# Reshaping a nanobody interface against a DUF4890 protein

The target, a DUF4890 domain-containing protein from Bacteroidota: MKKIMILVLVFGTTFGFSQQREQRNEARKAMLQERQNLTAEQKAELSTKKLALQLDLTEAQQKSVYQVQLEMAKTREINMKDRKANADKTDFYHKANTRLDHQMAHQEKMKAILSEKQYALWKENMGKRKRGKAKGIRNNN

The starting binder, a 115-residue nanobody: QVQLVESGGGLVQAGGSLRLSCAASGFTVSDNLMAWYRQAPGKEREWVAAIVYNDAIIKYADSVKGRFTISRDNAKNTVYLQMNSLKPEDTAVYYCYVLRSRRYWGQGTQVTVSA

Predicted complex (target, then binder):
Amino acid sequence: MKKIMILVLVFGTTFGFSQQREQRNEARKAMLQERQNLTAEQKAELSTKKLALQLDLTEAQQKSVYQVQLEMAKTREINMKDRKANADKTDFYHKANTRLDHQMAHQEKMKAILSEKQYALWKENMGKRKRGKAKGIRNNN
Amino acid sequence: QVQLVESGGGLVQAGGSLRLSCAASGFTVSDNLMAWYRQAPGKEREWVAAIVYNDAIIKYADSVKGRFTISRDNAKNTVYLQMNSLKPEDTAVYYCYVLRSRRYWGQGTQVTVSA
Repeated sequence: MKKIMILVLVFGTTFGFSQQREQRNEARKAMLQERQNLTAEQKAELSTKKLALQLDLTEAQQKSVYQVQLEMAKTREINMKDRKANADKTDFYHKANTRLDHQMAHQEKMKAILSEKQYALWKENMGKRKRGKAKGIRNNN
Repeated sequence: QVQLVESGGGLVQAGGSLRLSCAASGFTVSDNLMAWYRQAPGKEREWVAAIVYNDAIIKYADSVKGRFTISRDNAKNTVYLQMNSLKPEDTAVYYCYVLRSRRYWGQGTQVTVSA
């Protein structure tokens, strides 16, 4: 009787813990799918608000940053359509070169909008994101 | 197709004024970062003025502040550079510029300021 009761408690605790993890994983997956359905305008609005909080943007800067973020979101939509239509014709050099050209244009636009201090902070935040992605830290806790 | 066509350059006496125009096609000027650059003989191309989305942000190089004014006319899809109190040092080819996915330049217009 005591050994059976201990096994039931251990299994019950393990099952409860696994169910909570599975529910959190399902919620996260549903959230990721909803983010994929956002319009370019909605993506630009969210990213602009995030930058406004991070960099303490003025209202004038928020309007300009919104346009930059909207252009980026629309460009991503176009590039995704072109990639699907021309999957067998793309090469690594061309894709990488185009992506870097867009990144350089994006940085120049942000430099024109932001103060020197805001731009330095924005650049620092980009470096942290790139290092985090390269290490896969978010996936290996 | 992106095109930028500058006009309004010429010869002017020191202390005089000129207005440069940049007629744009293939995009909307109010939706883009627009600028003027200049290049004096034997020198590198240098930035002069920029107007960023909806006129909320306008910037000038220190050498032209208080003398030059960048503006736009959205109905004509045109950007202007009003140049006042011109100096011989302002002698250069002036280029209209738009930054989209890449940099686009106009053909340039010559401004010559005589002493």

Residues are numbered sequentially along each chain, not by an antibody scheme. All structures and binding outcomes were computed rather than measured.

The site was largely helical. The binder's CDR2 lay against target residues from A60 to E71 and against A112 and I113, while CDR3 met A105, E108 and K109. Every mutation was made in the binder, on the best design so far, called the incumbent.

## Variant 1: Y53I

Y53, in CDR2, packed against the target's S64, Q67, V68 and I113 and hydrogen-bonded to E71. Y53I was predicted to weaken binding, and the starting design remained the incumbent.

No reliable pose emerged. Isoleucine is shorter and has no hydroxyl, so this version of the binder may have depended on the tyrosine's reach.

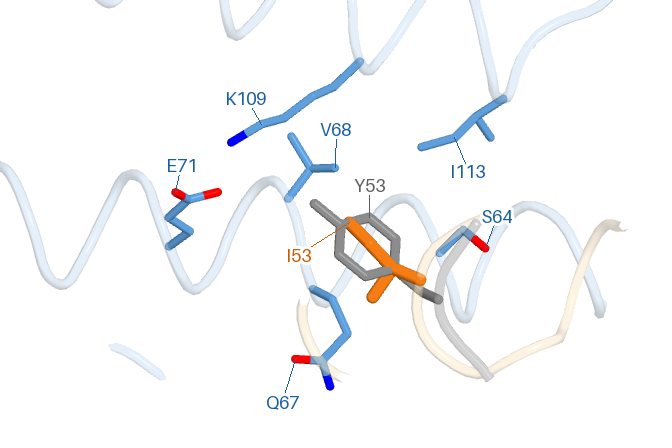
Y53I near the target's S64, Q67, V68, E71 and I113, with the old side chain gray, the new one orange and target residues blue. These views use one predicted model apiece and draw its polar contacts as dashes; the text goes by what most predictions agree on, which may be fewer bonds.

## Variant 2: L99W

L99, in CDR3, rested on the target's A105, E108 and K109. Predicted binding strength for L99W was far lower than for the incumbent, which was retained.

The complex could not be modelled with confidence. Leucine can nestle against alanine and the nonpolar stems of glutamate and lysine, where an indole was probably too bulky.

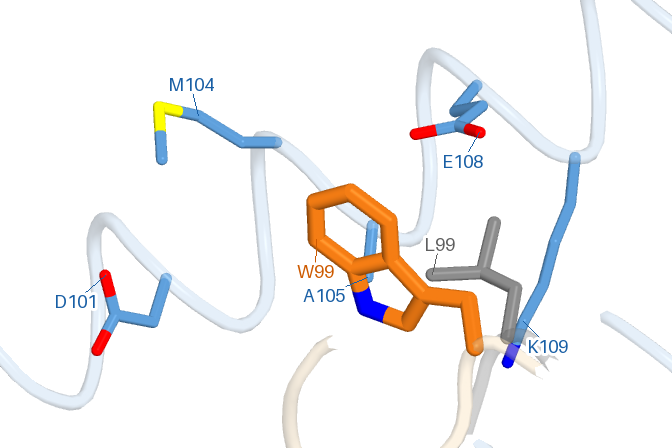
L99W laid onto the incumbent's pose, beside the target's A105, E108 and K109.

## Variant 3: L99H

The same leucine, with its contacts to the target's A105, E108 and K109, became histidine. L99H probably left the binder holding the target much less tightly, by prediction, and was discarded.

The pose was again uncertain. Histidine is smaller than tryptophan, which suggested that a flat shape or polarity could be as unwelcome here as bulk.

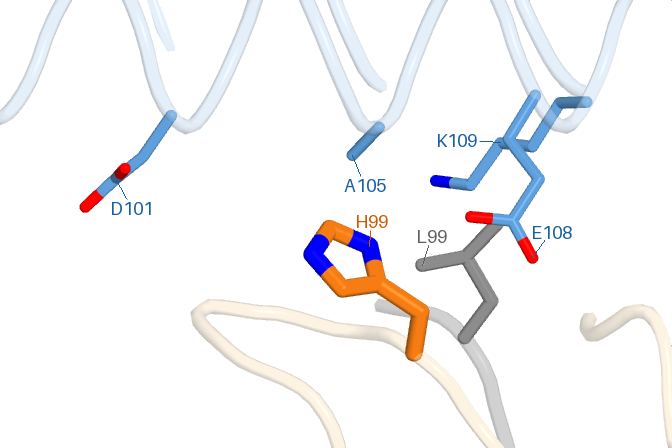
L99H laid onto the incumbent's pose, beside the target's A105, E108 and K109.

## Variant 4: K59L, S101A and R103L

K59, in CDR2, hydrogen-bonded to the backbone of the target's A112. In CDR3, S101 grazed the target's D101, H102 and A105, and R103 formed a salt bridge with E108. With K59L, S101A and R103L, the modelled binder appeared to bind far less tightly, so none was kept.

There was no dependable pose. Leucine could reproduce neither polar link, a plausible cost, although the three mutations were not separated.

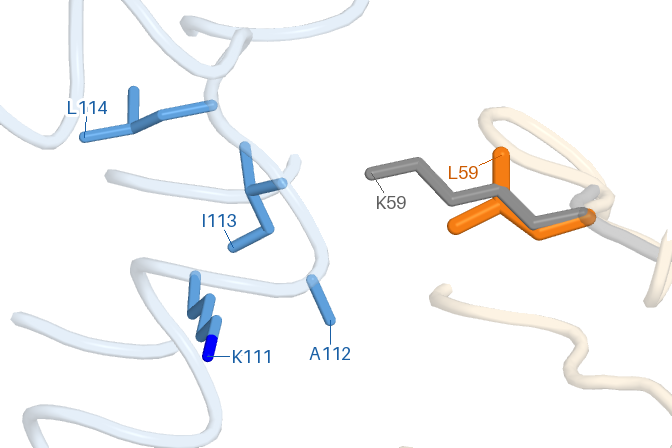
K59L laid onto the incumbent's pose, near the target's K111, A112, I113 and L114.

## Variant 5: D31T

D31, in CDR1, only brushed the target's E71. Following D31T, the complex showed essentially unchanged predicted binding, and the incumbent stood.

Threonine made the same marginal contact, while the binder's Y53 added packing against E71. Position 31 seemed too peripheral for the loss of its charge to matter.

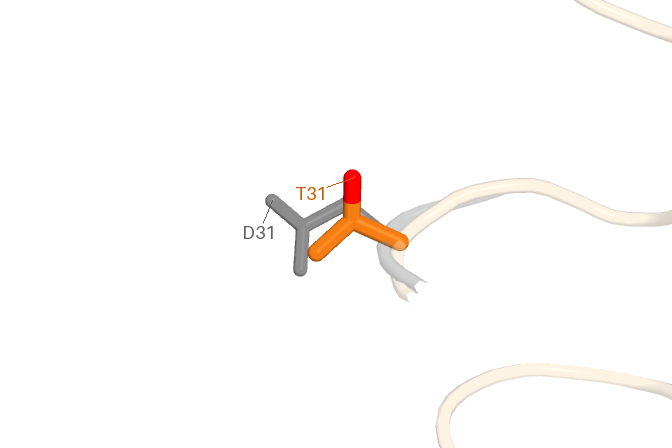
D31T, with no target residue close enough to be drawn.

## Variant 6: V52Y, L99Y and R100T

V52, in CDR2, packed against the target's I113. L99 lay on A105, E108 and K109, and the backbone of its neighbour R100 hydrogen-bonded to K109. The computed change in binding for V52Y, L99Y and R100T was a large decrease, and the set was dropped.

No convincing pose was found. A ring at position 99 echoed the earlier substitutions there, but either accompanying mutation could also have contributed.

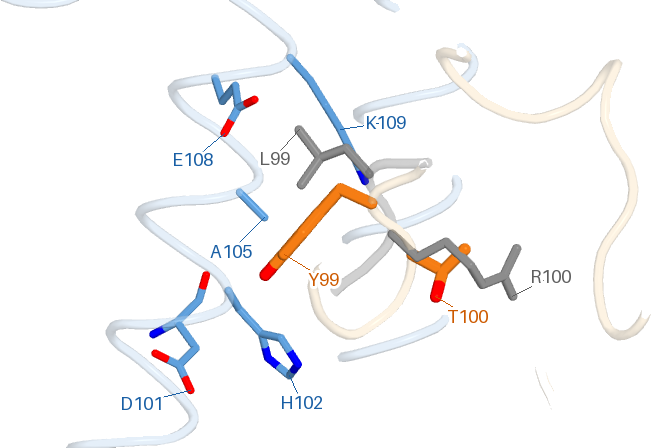
L99Y and R100T laid onto the incumbent's pose, near the target's A105, E108 and K109.

## Variant 7: Y97K

Y97, in CDR3, hydrogen-bonded to the target's E108. Y97K weakened predicted binding and was not carried forward.

The binder's placement became uncertain. Lysine could in principle pair with glutamate, but the rigid tyrosine may have presented its donor group more precisely.

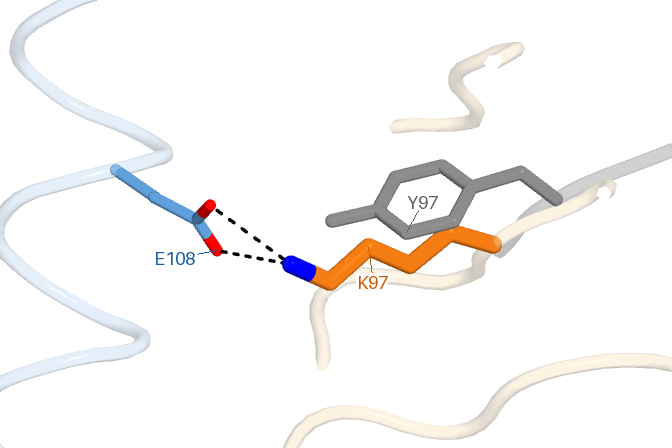
Y97K beside the target's E108.

## Variant 8: S101N and R103Y

The binder's S101 lay at the fringe of the target's D101, H102 and A105, while R103 paired with E108. Computed binding strength for the S101N and R103Y variant fell far below that of the incumbent, which stayed in place.

The model gave no trustworthy pose. As in variant 4, the charge at position 103 was gone, which suggested a role for the salt bridge, though position 101 had changed both times too.

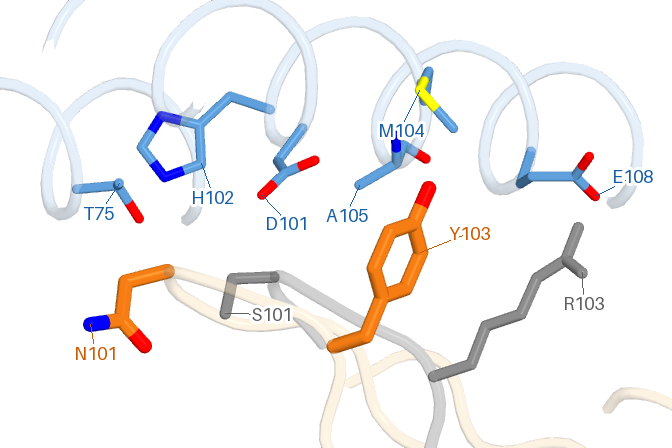
S101N and R103Y near the target's D101, H102, A105 and E108.

## Variant 9: A56D, I57L and S101L

In CDR2, A56 scarcely reached the target's A60 and S64, and I57 packed against Q61 and I113. S101 had only its glancing contacts near H102. A56D, I57L and S101L were predicted to leave the binder holding the target more tightly, and this variant became the incumbent.

D56 formed a salt bridge with the target's K63, L57 kept I113 but released Q61, and L101 packed against T75 and H102. The binder's V52 gained a backbone hydrogen bond to S64 and packing on A112, and Y53 packed against E71. Putting two nearly idle positions to work probably helped, but credit could not be divided.

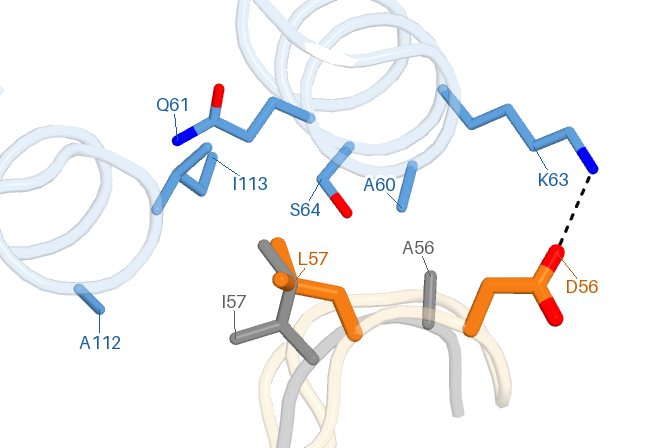
A56D and I57L near the target's A60, Q61, K63, S64 and I113.

## Variant 10: L57Y

The newly introduced L57 rested on the target's I113. With L57Y, the binder appeared in the prediction to bind much less tightly, so leucine stayed.

No pose could be assigned confidently. Both isoleucine and leucine had fitted here, suggesting room for a branched aliphatic group but not a long ring.

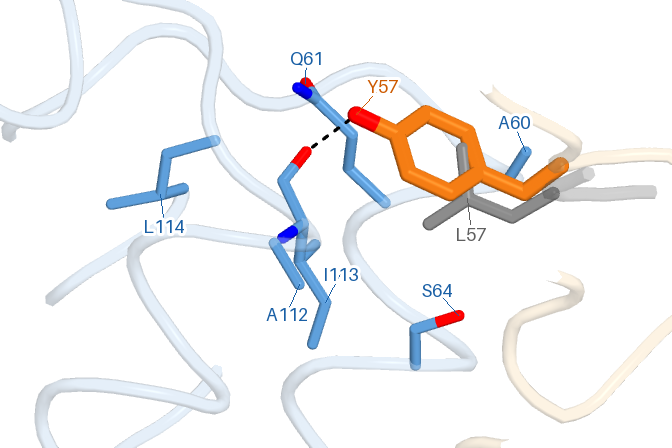
L57Y near the target's Q61, A112 and I113.

## Variant 11: Y53I

In the incumbent, Y53 packed against the target's S64, Q67, V68, E71 and I113 and hydrogen-bonded to E71. Following Y53I, the complex showed improved predicted binding, and the mutation was adopted.

I53 touched only S64 and Q67. The binder's L57 picked up Q61, and L101 exchanged T75 for E71. These contacts did not readily explain the gain. The same mutation had been unfavorable in variant 1, so its effect depended on A56D, I57L and S101L, which perhaps supplied enough anchoring to make the tyrosine dispensable.

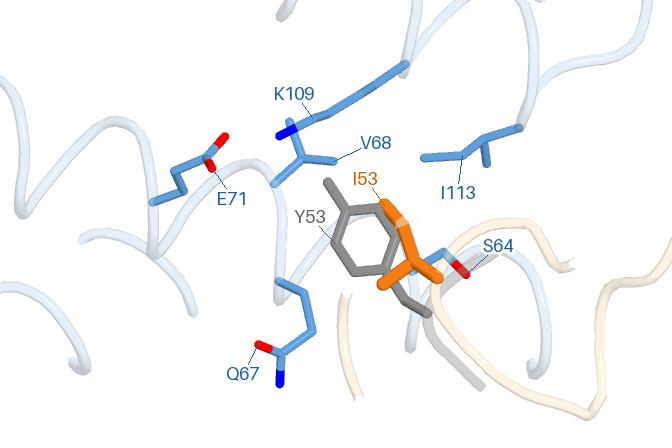
Y53I near the target's S64, Q67, V68, E71 and I113.

## Variant 12: D31H and N54S

D31 now just skimmed the target's Q67. N54, in CDR2, packed against K63 and hydrogen-bonded to S64 and the backbone of A60. The computed change in binding for D31H and N54S was an increase, making this the new incumbent.

H31 packed against Q67. S54 gave up the A60 bond but packed against K63 and S64, bonding to the latter through its backbone. The binder's I53 gained K109, while L33 lost K109 and L57 lost Q61. Histidine's reach and serine's compactness may each have helped CDR1 and CDR2 settle against the helix.

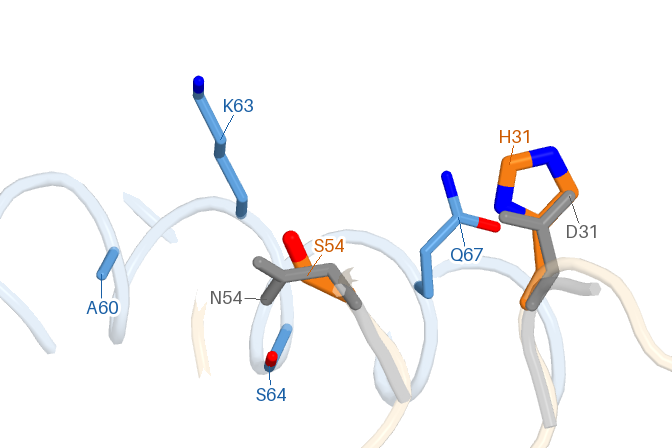
N54S and D31H near the target's A60, K63, S64 and Q67.

## Variant 13: S54N, D56E and R102N

S54 lay against the target's K63 and S64, with a backbone bond to S64. D56 packed on A60 and paired with K63, and R102, in CDR3, hardly touched A105. S54N, D56E and R102N together weakened predicted binding, leaving the incumbent in place.

N54 restored the bond to A60, E56 kept the salt bridge but lost the A60 packing, and N102 remained marginal. Shorter side chains may have suited positions 54 and 56 better, although neither was tested alone.

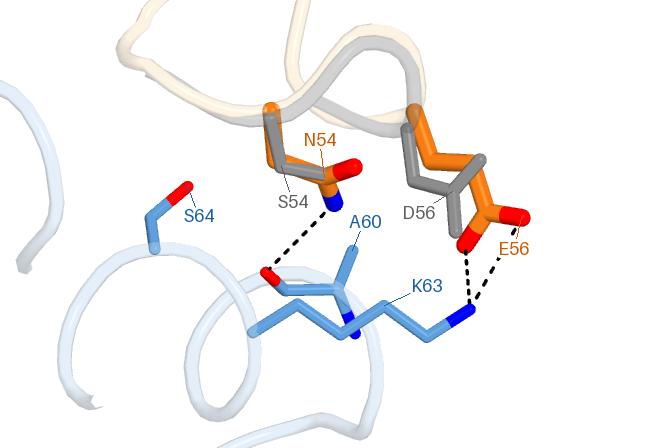
S54N and D56E near the target's A60, K63 and S64.

## Variant 14: H31D, L99N and R100K

H31 packed against the target's Q67, L99 covered A105, E108 and K109, and the R100 backbone bonded to K109. Predicted binding strength for the H31D, L99N and R100K variant was far below the incumbent's, and it was set aside.

N99 hydrogen-bonded to A105, E108 and K109, but D31 and K100 made only faint contact. Amid other shifts, the binder's V52 lost its links to S64 and A112. The new hydrogen bonds may not have repaid the cost of burying a polar amide and loosening other contacts.

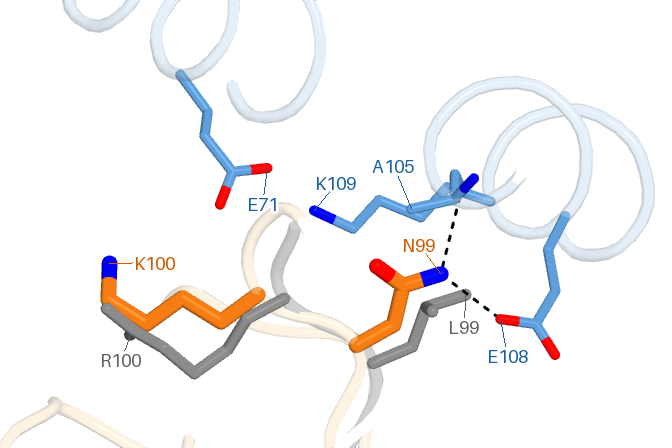
L99N and R100K near the target's E71, A105, E108 and K109.

## Variant 15: I53D, L57I and L101S

I53 packed against the target's S64, Q67 and K109, L57 against I113, and L101 against E71 and H102. I53D, L57I and L101S were expected to leave the binder holding the target far less tightly, and none was retained.

The pose was unreliable. Two nonpolar contact residues had become small and polar, which probably removed useful packing, though no single mutation could be blamed.

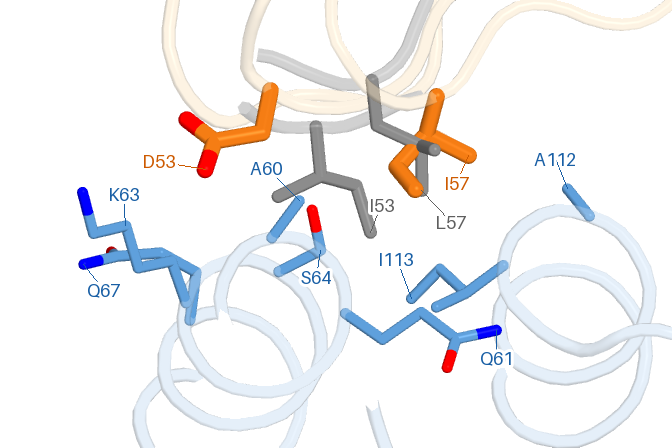
I53D and L57I near the target's Q61, S64, Q67 and I113.

## Variant 16: Y97F and L99V

Y97 still hydrogen-bonded to the target's E108, and L99 still lay across A105, E108 and K109. With Y97F and L99V, the modelled binder appeared to bind less tightly, so the incumbent was kept.

F97, lacking the hydroxyl, scarcely met E108, while V99 retained leucine's partners. The binder's L33, I53 and R103 added packing. The lost hydrogen bond was a likely cause, but valine's shorter reach could also have mattered.

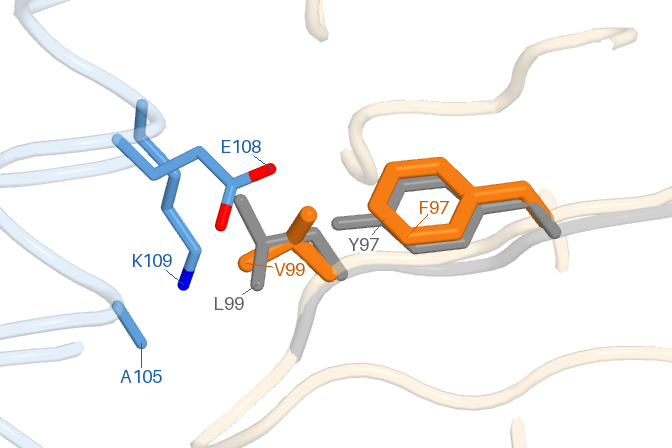
Y97F and L99V beside the target's A105, E108 and K109.

## The final design

Variant 12 was the best overall, carrying D31H, Y53I, N54S, A56D, I57L and S101L. Its interface was modelled confidently, and its predicted binding was far better than that of the starting design.

The final sequence: QVQLVESGGGLVQAGGSLRLSCAASGFTVSHNLMAWYRQAPGKEREWVAAIVISDDLIKYADSVKGRFTISRDNAKNTVYLQMNSLKPEDTAVYYCYVLRLRRYWGQGTQVTVSA

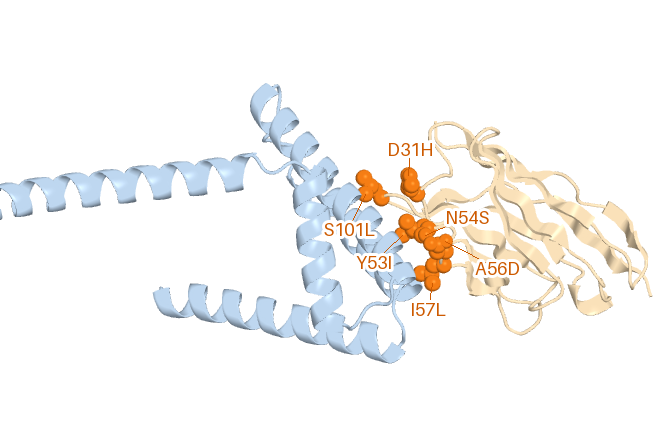
The whole final complex, with the target pale blue, the binder pale orange and side chains that differ from the start as orange spheres.

## What the target wants from a binder

In CDR3, the predictions favored leucine at binder position 99, spanning the target's A105, E108 and K109, with Y97 and R103 offering E108 a hydrogen bond and a salt bridge. The backbone of R100 held K109, and leucine at 101 supplied packing against E71 and H102.

In CDR2, they favored aliphatic V52 and L57 against the target's I113, a compact serine at 54, aspartate at 56 opposite K63, and K59 bonded to the backbone of A112. Isoleucine was preferred at 53 only after positions 56, 57 and 101 had changed. In CDR1, histidine at 31 reached Q67. Many of these preferences came from grouped mutations and were correspondingly less certain.

The predictions argued against rings at 57 and 99, polar side chains at 99, and removing E108's partners. They also cautioned against making 53 and 101 small and polar together, or trading a close nonpolar fit for extra hydrogen bonds.